Side-chain swaps in a nanobody designed against a Streptomyces sigma factor

The target was a sigma factor from Streptomyces, possibly a single domain of it, with the sequence MTSDEALIRTLYAEHGKALLSYATRLSGDREVAEDVVQETLIRAWRQPEAMANPAMSRRGWLLTVVRDTVIDRFRAEPARSR

The starting nanobody, numbered sequentially along its chain, was QVQLQESGGGLVQAGGSLRLSCAASGGITNLPIMGWFRQAPGKEREFVAASVWSDGSTYYADSVRGRFTISRDNAKNTVYLEMNSLKPEDTAVYYCAAVLLPISNRRNPRRYYFWGQGTQVTVSS

Co-folded model of the target and the binder:
């Protein structure tokens, strides 16, 4: 069991509901929100040094990544197919 | 980085059986949902089966229900697909897929973040 795995599970347990709620409000789509939160936690897992920025809390960083990820998806797929 | 590796594909006669395996590796274990999709030439990738880690629930496409069985070995972080009573229509590349977090609408391939390279299953008549 790695420390990276523990980080992702801890972040999801502590912040998952808040991140999902925020992503849903931003995207208007629960499925998009679920995907965004997954991408956000993967980014945190791959960039642990970014989580150590003293100017920003973990929650603040995660919420910023959520917003940026929704914006990126909005830019890349203005119309979705099923 | 999560990696999925399928094995067990091959050529089999109609009515026969195959067992596919998919092992997950790369530093994250206990993936909440692991499943199987398939893609025949000229068709879109379609759902086959999924297994939910937390409660052991399983889900199947109607076309395979009663013939295919998905199972999971959480200690090995591996999912299996037992395919029985195979038909030529089951011929496809079979892909293992997974997500890091629980999701709704787990039949939609666009919802899965991690994918294997695929294994060919060919069912001759």
């Amino acid at each position: 069991m790695t420390s990276d795995e523990a980080l992702i599970r801890t972040l999801y347990a502590e912040h998952g509901k808040a991140l999902l709620s925020y992503a849903t409000r931003l995207s208007g789509d629960r499925e998009v929100a679920e995907d965004v939160v997954q991408e956000t936690l993967i980014r945190a897992w791959r960039q642990p040094e970014a989580m150590a920025n003293p100017a920003m809390s973990r929650r603040g960083w995660l919420l910023t990544v959520v917003r940026d990820t929704v914006i990126d998806r909005f830019r890349a797929e203005p119309a979705r197919s099923r | 980085q999560v990696q999925l590796q399928e094995s067990g594909g091959g050529l089999v006669q109609a009515g026969g059986s195959l067992r596919l395996s998919c092992a997950a590796s790369g530093g994250i274990t206990n993936l909440p949902i692991m499943g199987w999709f398939r893609q025949a030439p000229g068709k879109e990738r379609e759902f086959v089966a999924a297994s939910v880690w937390s409660d052991g629930s399983t889900y199947y496409a109607d076309s395979v229900r009663g013939r295919f069985t998905i199972s999971r070995d959480n200690a090995k972080n591996t999912v299996y697909l037992e395919m029985n009573s195979l038909k030529p229509e089951d011929t496809a590349v079979y892909y293992c897929a997974a997500v890091l977090l629980p999701i709704s609408n787990r039949r939609n391939p666009r919802r899965y973040y991690f994918w294997g390279q695929g294994t060919q299953v060919t069912v001759s008549s």

All structures, and all judgments of whether a swap strengthened, weakened or preserved binding, were computed rather than measured.

The first mutant carried N108W, at a CDR3 position that had no steady contact with the target. The swap was predicted to be unfavorable, and the starting design remained the parent. No reliable binding pose emerged, so contacts could not explain the result, although the bulky indole may have disturbed the shape of the loop.

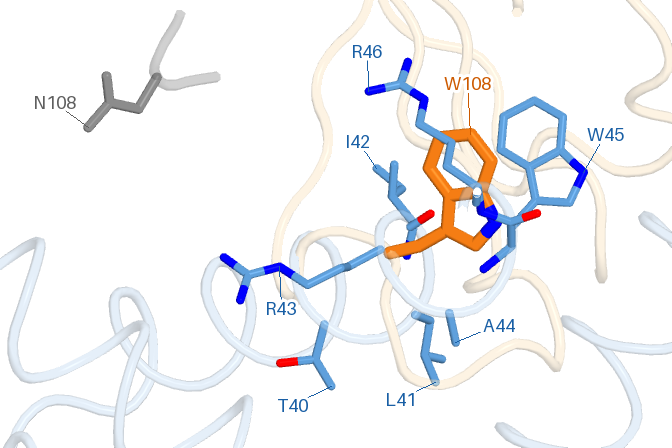
N108W is laid onto the parent's pose with target residues T40 to R46, the old side chain in gray, the new one in orange and the target's residues in blue. In every panel, a dashed line is a polar contact in that particular model; the discussion ignores those that don't recur across predictions.

V99T altered a CDR3 valine that only grazed the target's Q38. With this swap, binding would probably be about the same, and the parent was kept. The threonine made no steady contact, but the pose shifted. In CDR1, I28 moved from the target's W45 to its E5, A6 and R9, while G27 and T29 lost hydrogen bonds to the target's T2 and E5. These gains and losses apparently balanced.

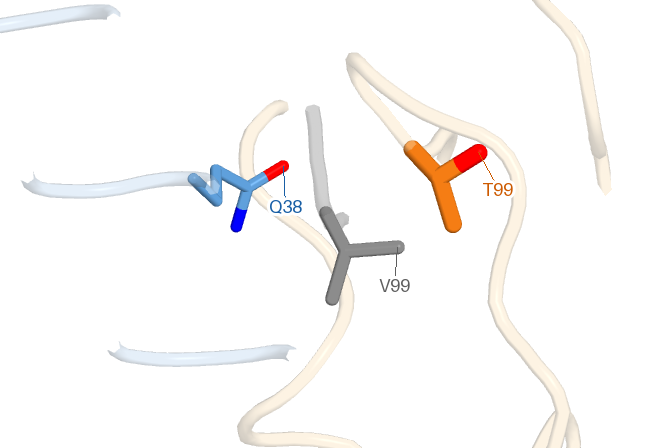
V99T is shown with the target's Q38.

R111E reversed the charge of a CDR3 arginine that formed salt bridges with the target's E31, E34 and D35, and also packed against E31 and hydrogen-bonded to its backbone. Binding probably deteriorated, and the swap was dropped. The mutant had no dependable pose, plausibly because a carboxylate was repelled by the three acidic residues.

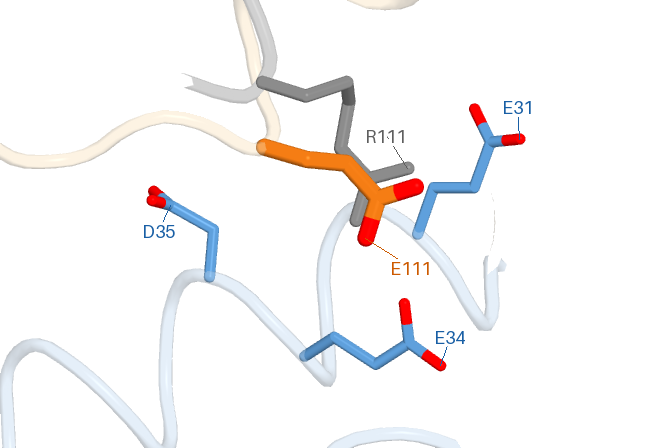
R111E is shown with the target's E31, E34 and D35.

Y113L replaced a CDR3 tyrosine that rested on the target's I42. It had essentially no predicted effect, and the parent stood. The leucine packed against both I42 and Q38 of the target, suggesting that an aliphatic side chain could cover this spot as well as an aromatic ring.

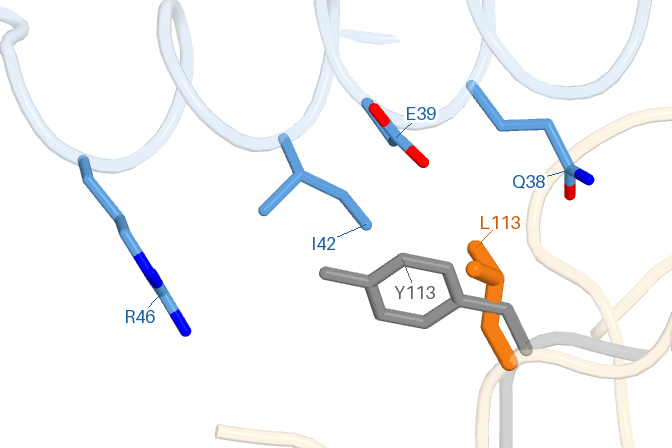
Y113L is shown with the target's Q38, E39, I42 and R46.

The next mutant combined V99P and R111G, replacing the valine beside the target's Q38 and the arginine that bridged its acidic cluster. Binding was predicted to improve, and this mutant became the parent. P99 only brushed the target's R9, and G111 its D35 and Q38. In a shifted pose, the backbone of the binder's L100 hydrogen-bonded to the target's R9, and the binder's F114 packed on E5. CDR1 lost its packing on W45 and hydrogen bonds to T2 and E5. The arginine's salt bridges were thus dispensable in this combination. Proline restricts a backbone and glycine frees it, so the pair may have reshaped CDR3, but neither swap could be credited alone.

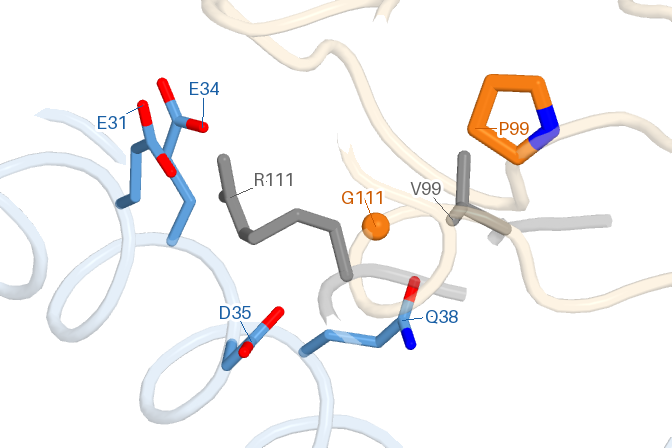
The V99P and R111G mutant is shown with the target's E31, E34, D35 and Q38.

P102L changed a CDR3 proline that lay against the target's Y12. For this mutant, binding probably worsened, and the proline was retained. No trustworthy pose was found. Leucine may have fitted poorly beside the tyrosine or loosened the loop, but there were no contacts to test either idea.

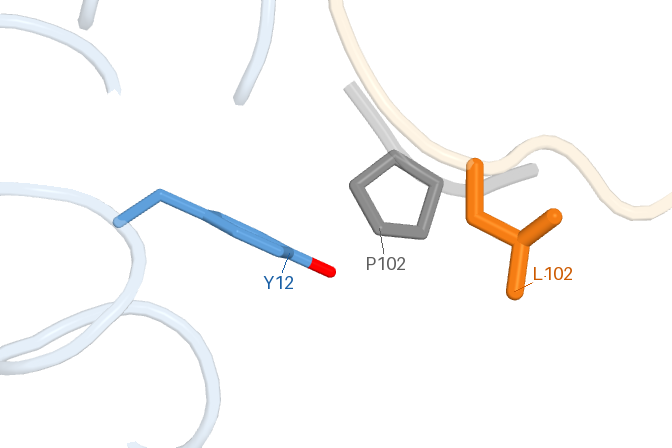
P102L is shown with the target's Y12.

Y113N returned to the tyrosine that packed on the target's I42. The swap was computed to be unfavorable and was not kept. The asparagine hydrogen-bonded to the target's Q38 but no longer covered I42. Given that leucine had been tolerated, the likely cost was the loss of nonpolar contact, which the hydrogen bond did not repay.

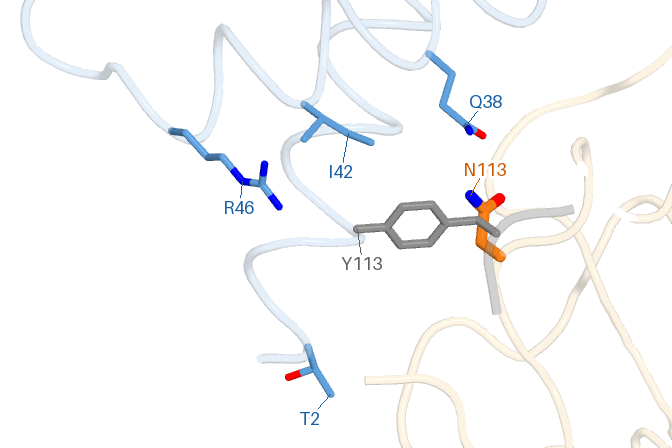
Y113N is shown with the target's T2, Q38, I42 and R46.

S104Y and N105Y were made together in CDR3. The serine hydrogen-bonded to the target's E34 through both backbone and side chain, and the asparagine packed against and hydrogen-bonded to its E31. With both swaps, binding would probably be severely compromised, so the parent was unchanged. The mutant could not be placed on the target with confidence. Two large rings probably could not reproduce the close polar contacts, though their separate effects were unresolved.

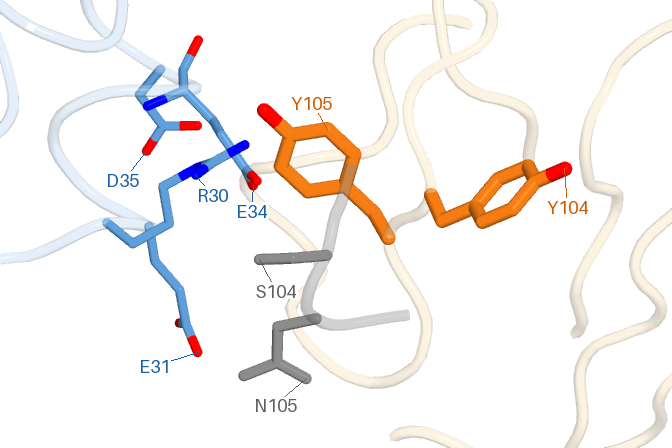
S104Y and N105Y are laid onto the parent's pose with the target's R30, E31, E34 and D35.

Y113K put a lysine in place of the tyrosine on the target's I42. Binding probably improved, and the mutant became the new parent. The lysine packed along the target's D35, Q38 and I42 and formed salt bridges with D35 and E39, despite lying near the like-charged R73. The pose shifted again. The binder's I28 returned to W45, and the backbones of its L100 and L101 hydrogen-bonded to Q38, while the L100 bond to R9 and the F114 contact with E5 disappeared. Lysine seemed to meet two needs, its methylenes supplying the packing that asparagine lacked and its amine reaching the acidic residues.

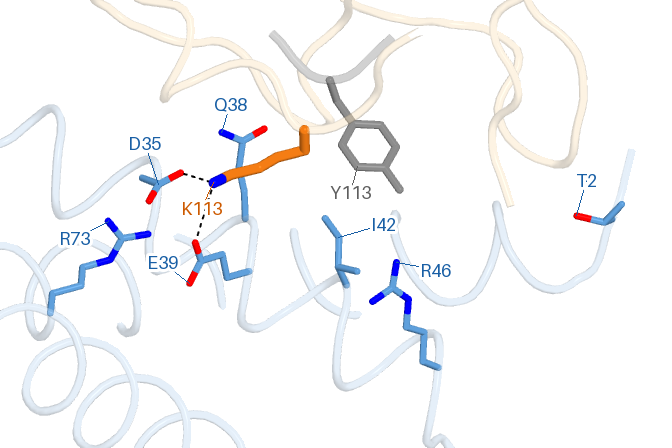
Y113K is shown with the target's T2, D35, Q38, E39, I42, R46 and R73.

K113R then exchanged this lysine, with its packing and its salt bridges to the target's D35 and E39, for the other strongly basic residue. The prediction was unfavorable, and lysine stayed. Arginine kept both salt bridges, the I42 contact and the proximity to R73, and added a hydrogen bond to the backbone of D35. It packed on the target's E39, however, instead of D35 and Q38. The contacts did not clearly explain the decline, but positive charge alone appeared insufficient.

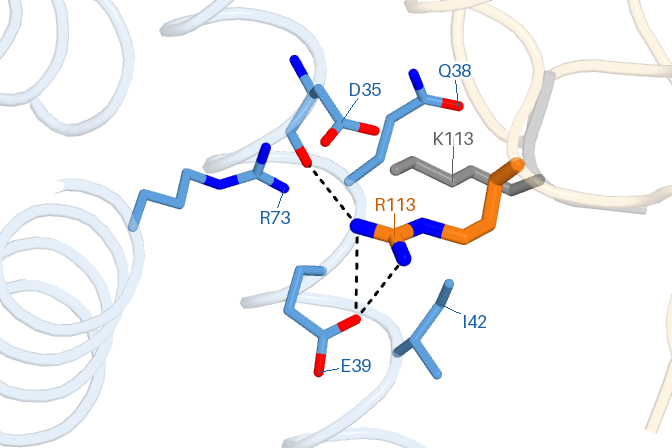
K113R is shown with the target's D35, Q38, E39, I42 and R73.

P102I revisited the CDR3 proline, which in this parent had no steady target contact. Binding would probably be little affected, and the swap was not adopted. The isoleucine made no steady contact either. Proline was therefore not indispensable here, and the contrast with P102L could have reflected either the side chain's shape or the altered pose.

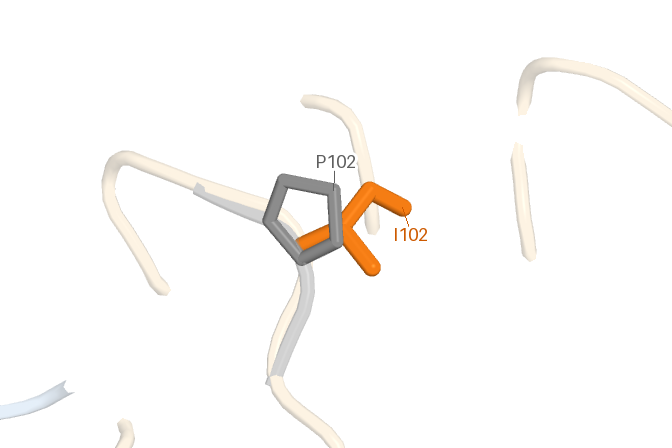
P102I is shown with no target residue close enough to be drawn.

G111N and F114N were paired in CDR3. The glycine's backbone now hydrogen-bonded to the target's Q38, and the phenylalanine lightly touched its I42 and W45. Binding probably weakened, and the parent was retained. N111 kept the backbone bond, whereas N114 made no steady contact. The binder's R110 gained packing on the target's R73, but I28, L100 and L101 lost theirs on the target's W45, I8 and L41, respectively. This erosion of hydrophobic contact was a likely cause, though it could not be assigned to either swap.

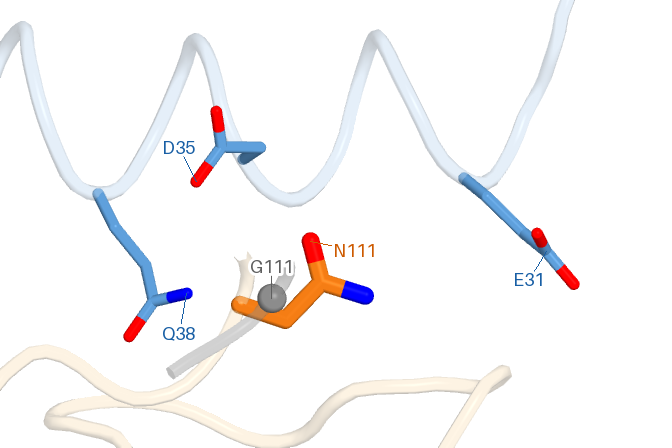
G111N is shown with the target's E31, D35 and Q38.

I28K introduced a charge in CDR1, where the isoleucine packed on the target's E5 and W45. The swap was predicted to be strongly unfavorable and was discarded. The lysine's backbone hydrogen-bonded to E5, but its side chain left W45 and lay against the target's R9. Trading a hydrophobic contact for a neighbor of like charge probably accounted for the large loss.

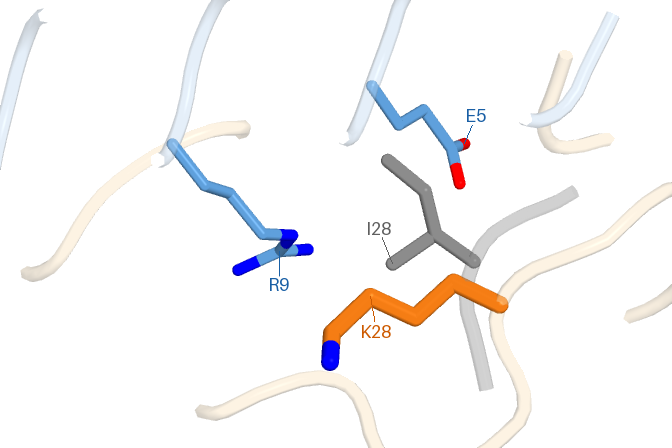
I28K is shown with the target's E5 and R9, with the parent laid onto the mutant's pose.

L101Y enlarged a CDR3 leucine that nestled among the target's Y12, V37, Q38 and L41 and hydrogen-bonded to Q38 through its backbone. With this swap, binding would probably be compromised, and leucine was kept. The tyrosine still packed on Y12, V37 and Q38 and gained a hydrogen bond to the backbone of the target's E34, but it lost L41 and the bond to Q38. The flat ring seemed to fit this hollow less well than a branched aliphatic chain.

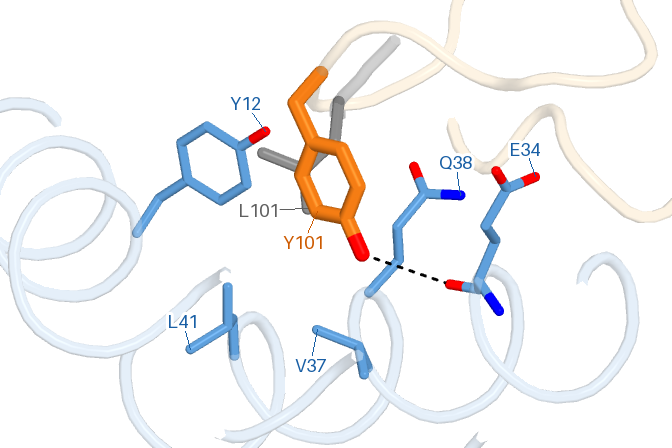
L101Y is shown with the target's Y12, E34, V37, Q38 and L41.

G27A added a methyl group to a CDR1 glycine that made only glancing contact with the target's T2 and E5. Binding probably improved, and the mutant took over as parent. The alanine packed on the target's D4 and W45 and formed a backbone hydrogen bond to T2, while the backbone of the binder's N30 gained one to the target's R9. The methyl group plausibly filled a small gap and steadied the loop.

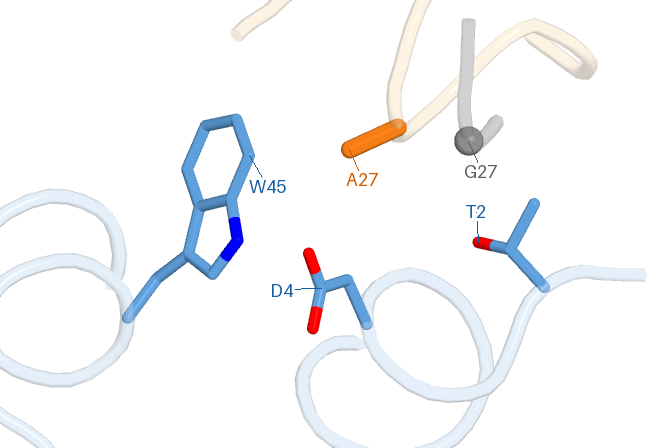
G27A is shown with the target's T2, D4 and W45.

W53R replaced a CDR2 tryptophan that had no steady contact with the target. The swap was predicted to be favorable and was carried into the parent. The arginine made no steady contact either, and the only gain was packing of the binder's F114 on the target's W45. Any benefit was presumably indirect, and the contacts left its origin unexplained.

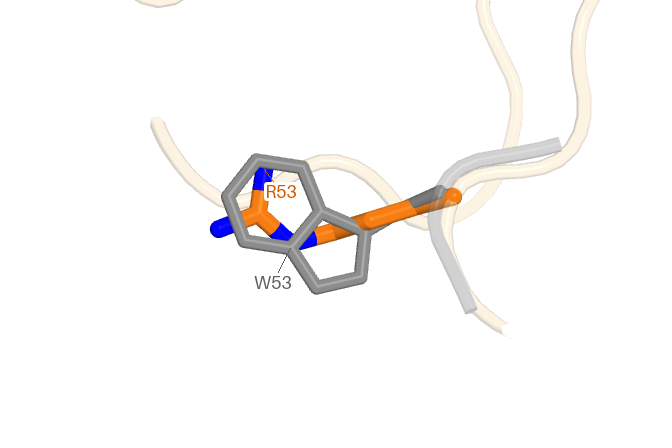
W53R is shown with no target residue close enough to be drawn.

S104Y was also made alone, removing the serine whose backbone and hydroxyl both hydrogen-bonded to the target's E34. Binding was expected to be much weaker, and the parent stood. The tyrosine kept only the backbone bond. The binder's N30 gained packing on the target's R9, but K113 lost its salt bridge to the target's E39. A short hydroxyl side chain thus seemed important here, and this swap might have sufficed to explain the decline of the double tyrosine mutant.

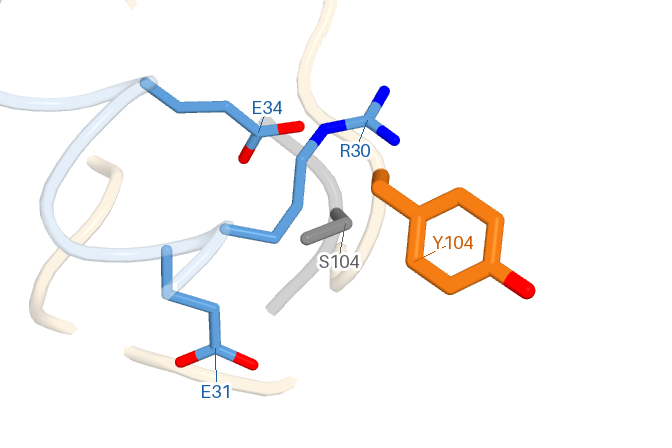
S104Y is shown with the target's R30, E31 and E34.

The best design overall carried G27A, W53R, V99P, R111G and Y113K. It was predicted to bind far better than the starting nanobody, although its modelled interface was only moderately confident. Its sequence was QVQLQESGGGLVQAGGSLRLSCAASGAITNLPIMGWFRQAPGKEREFVAASVRSDGSTYYADSVRGRFTISRDNAKNTVYLEMNSLKPEDTAVYYCAAPLLPISNRRNPRGYKFWGQGTQVTVSS

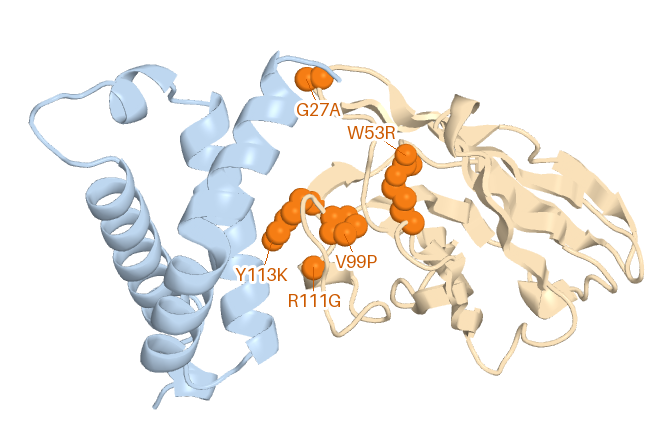
The final complex is shown with the target in pale blue, the binder in pale orange and the side chains that differ from the start as orange spheres.

Taken together, the predictions favored a binder that covered the target's hydrophobic residues with compact nonpolar side chains and met its acidic residues with well-placed polar ones. In CDR3, L100 packed on the target's I8, P102 on its Y12, and L101 fitted among Y12, V37, Q38 and L41, while the backbones of binder residues 100, 101 and 111 hydrogen-bonded to Q38. The target's W45 was covered by the binder's V2, A27, I28 and F114, with alanine preferred to glycine at 27 and a hydrophobic residue to lysine at 28. On the acidic side, the models favored serine at 104 against the target's E34, retained N105 against its E31, and preferred lysine at 113, where it could both pack on I42 and pair with D35 and E39. Proline at 99 and glycine at 111 were supported only as a pair, and arginine at 53 without a clear structural reason. The predictions argued against tyrosine at 101 or 104, tryptophan at 108, leucine at 102, asparagine or arginine in place of lysine at 113, a negative charge at 111 facing the acidic cluster, and a positive charge at 28 beside the target's R9.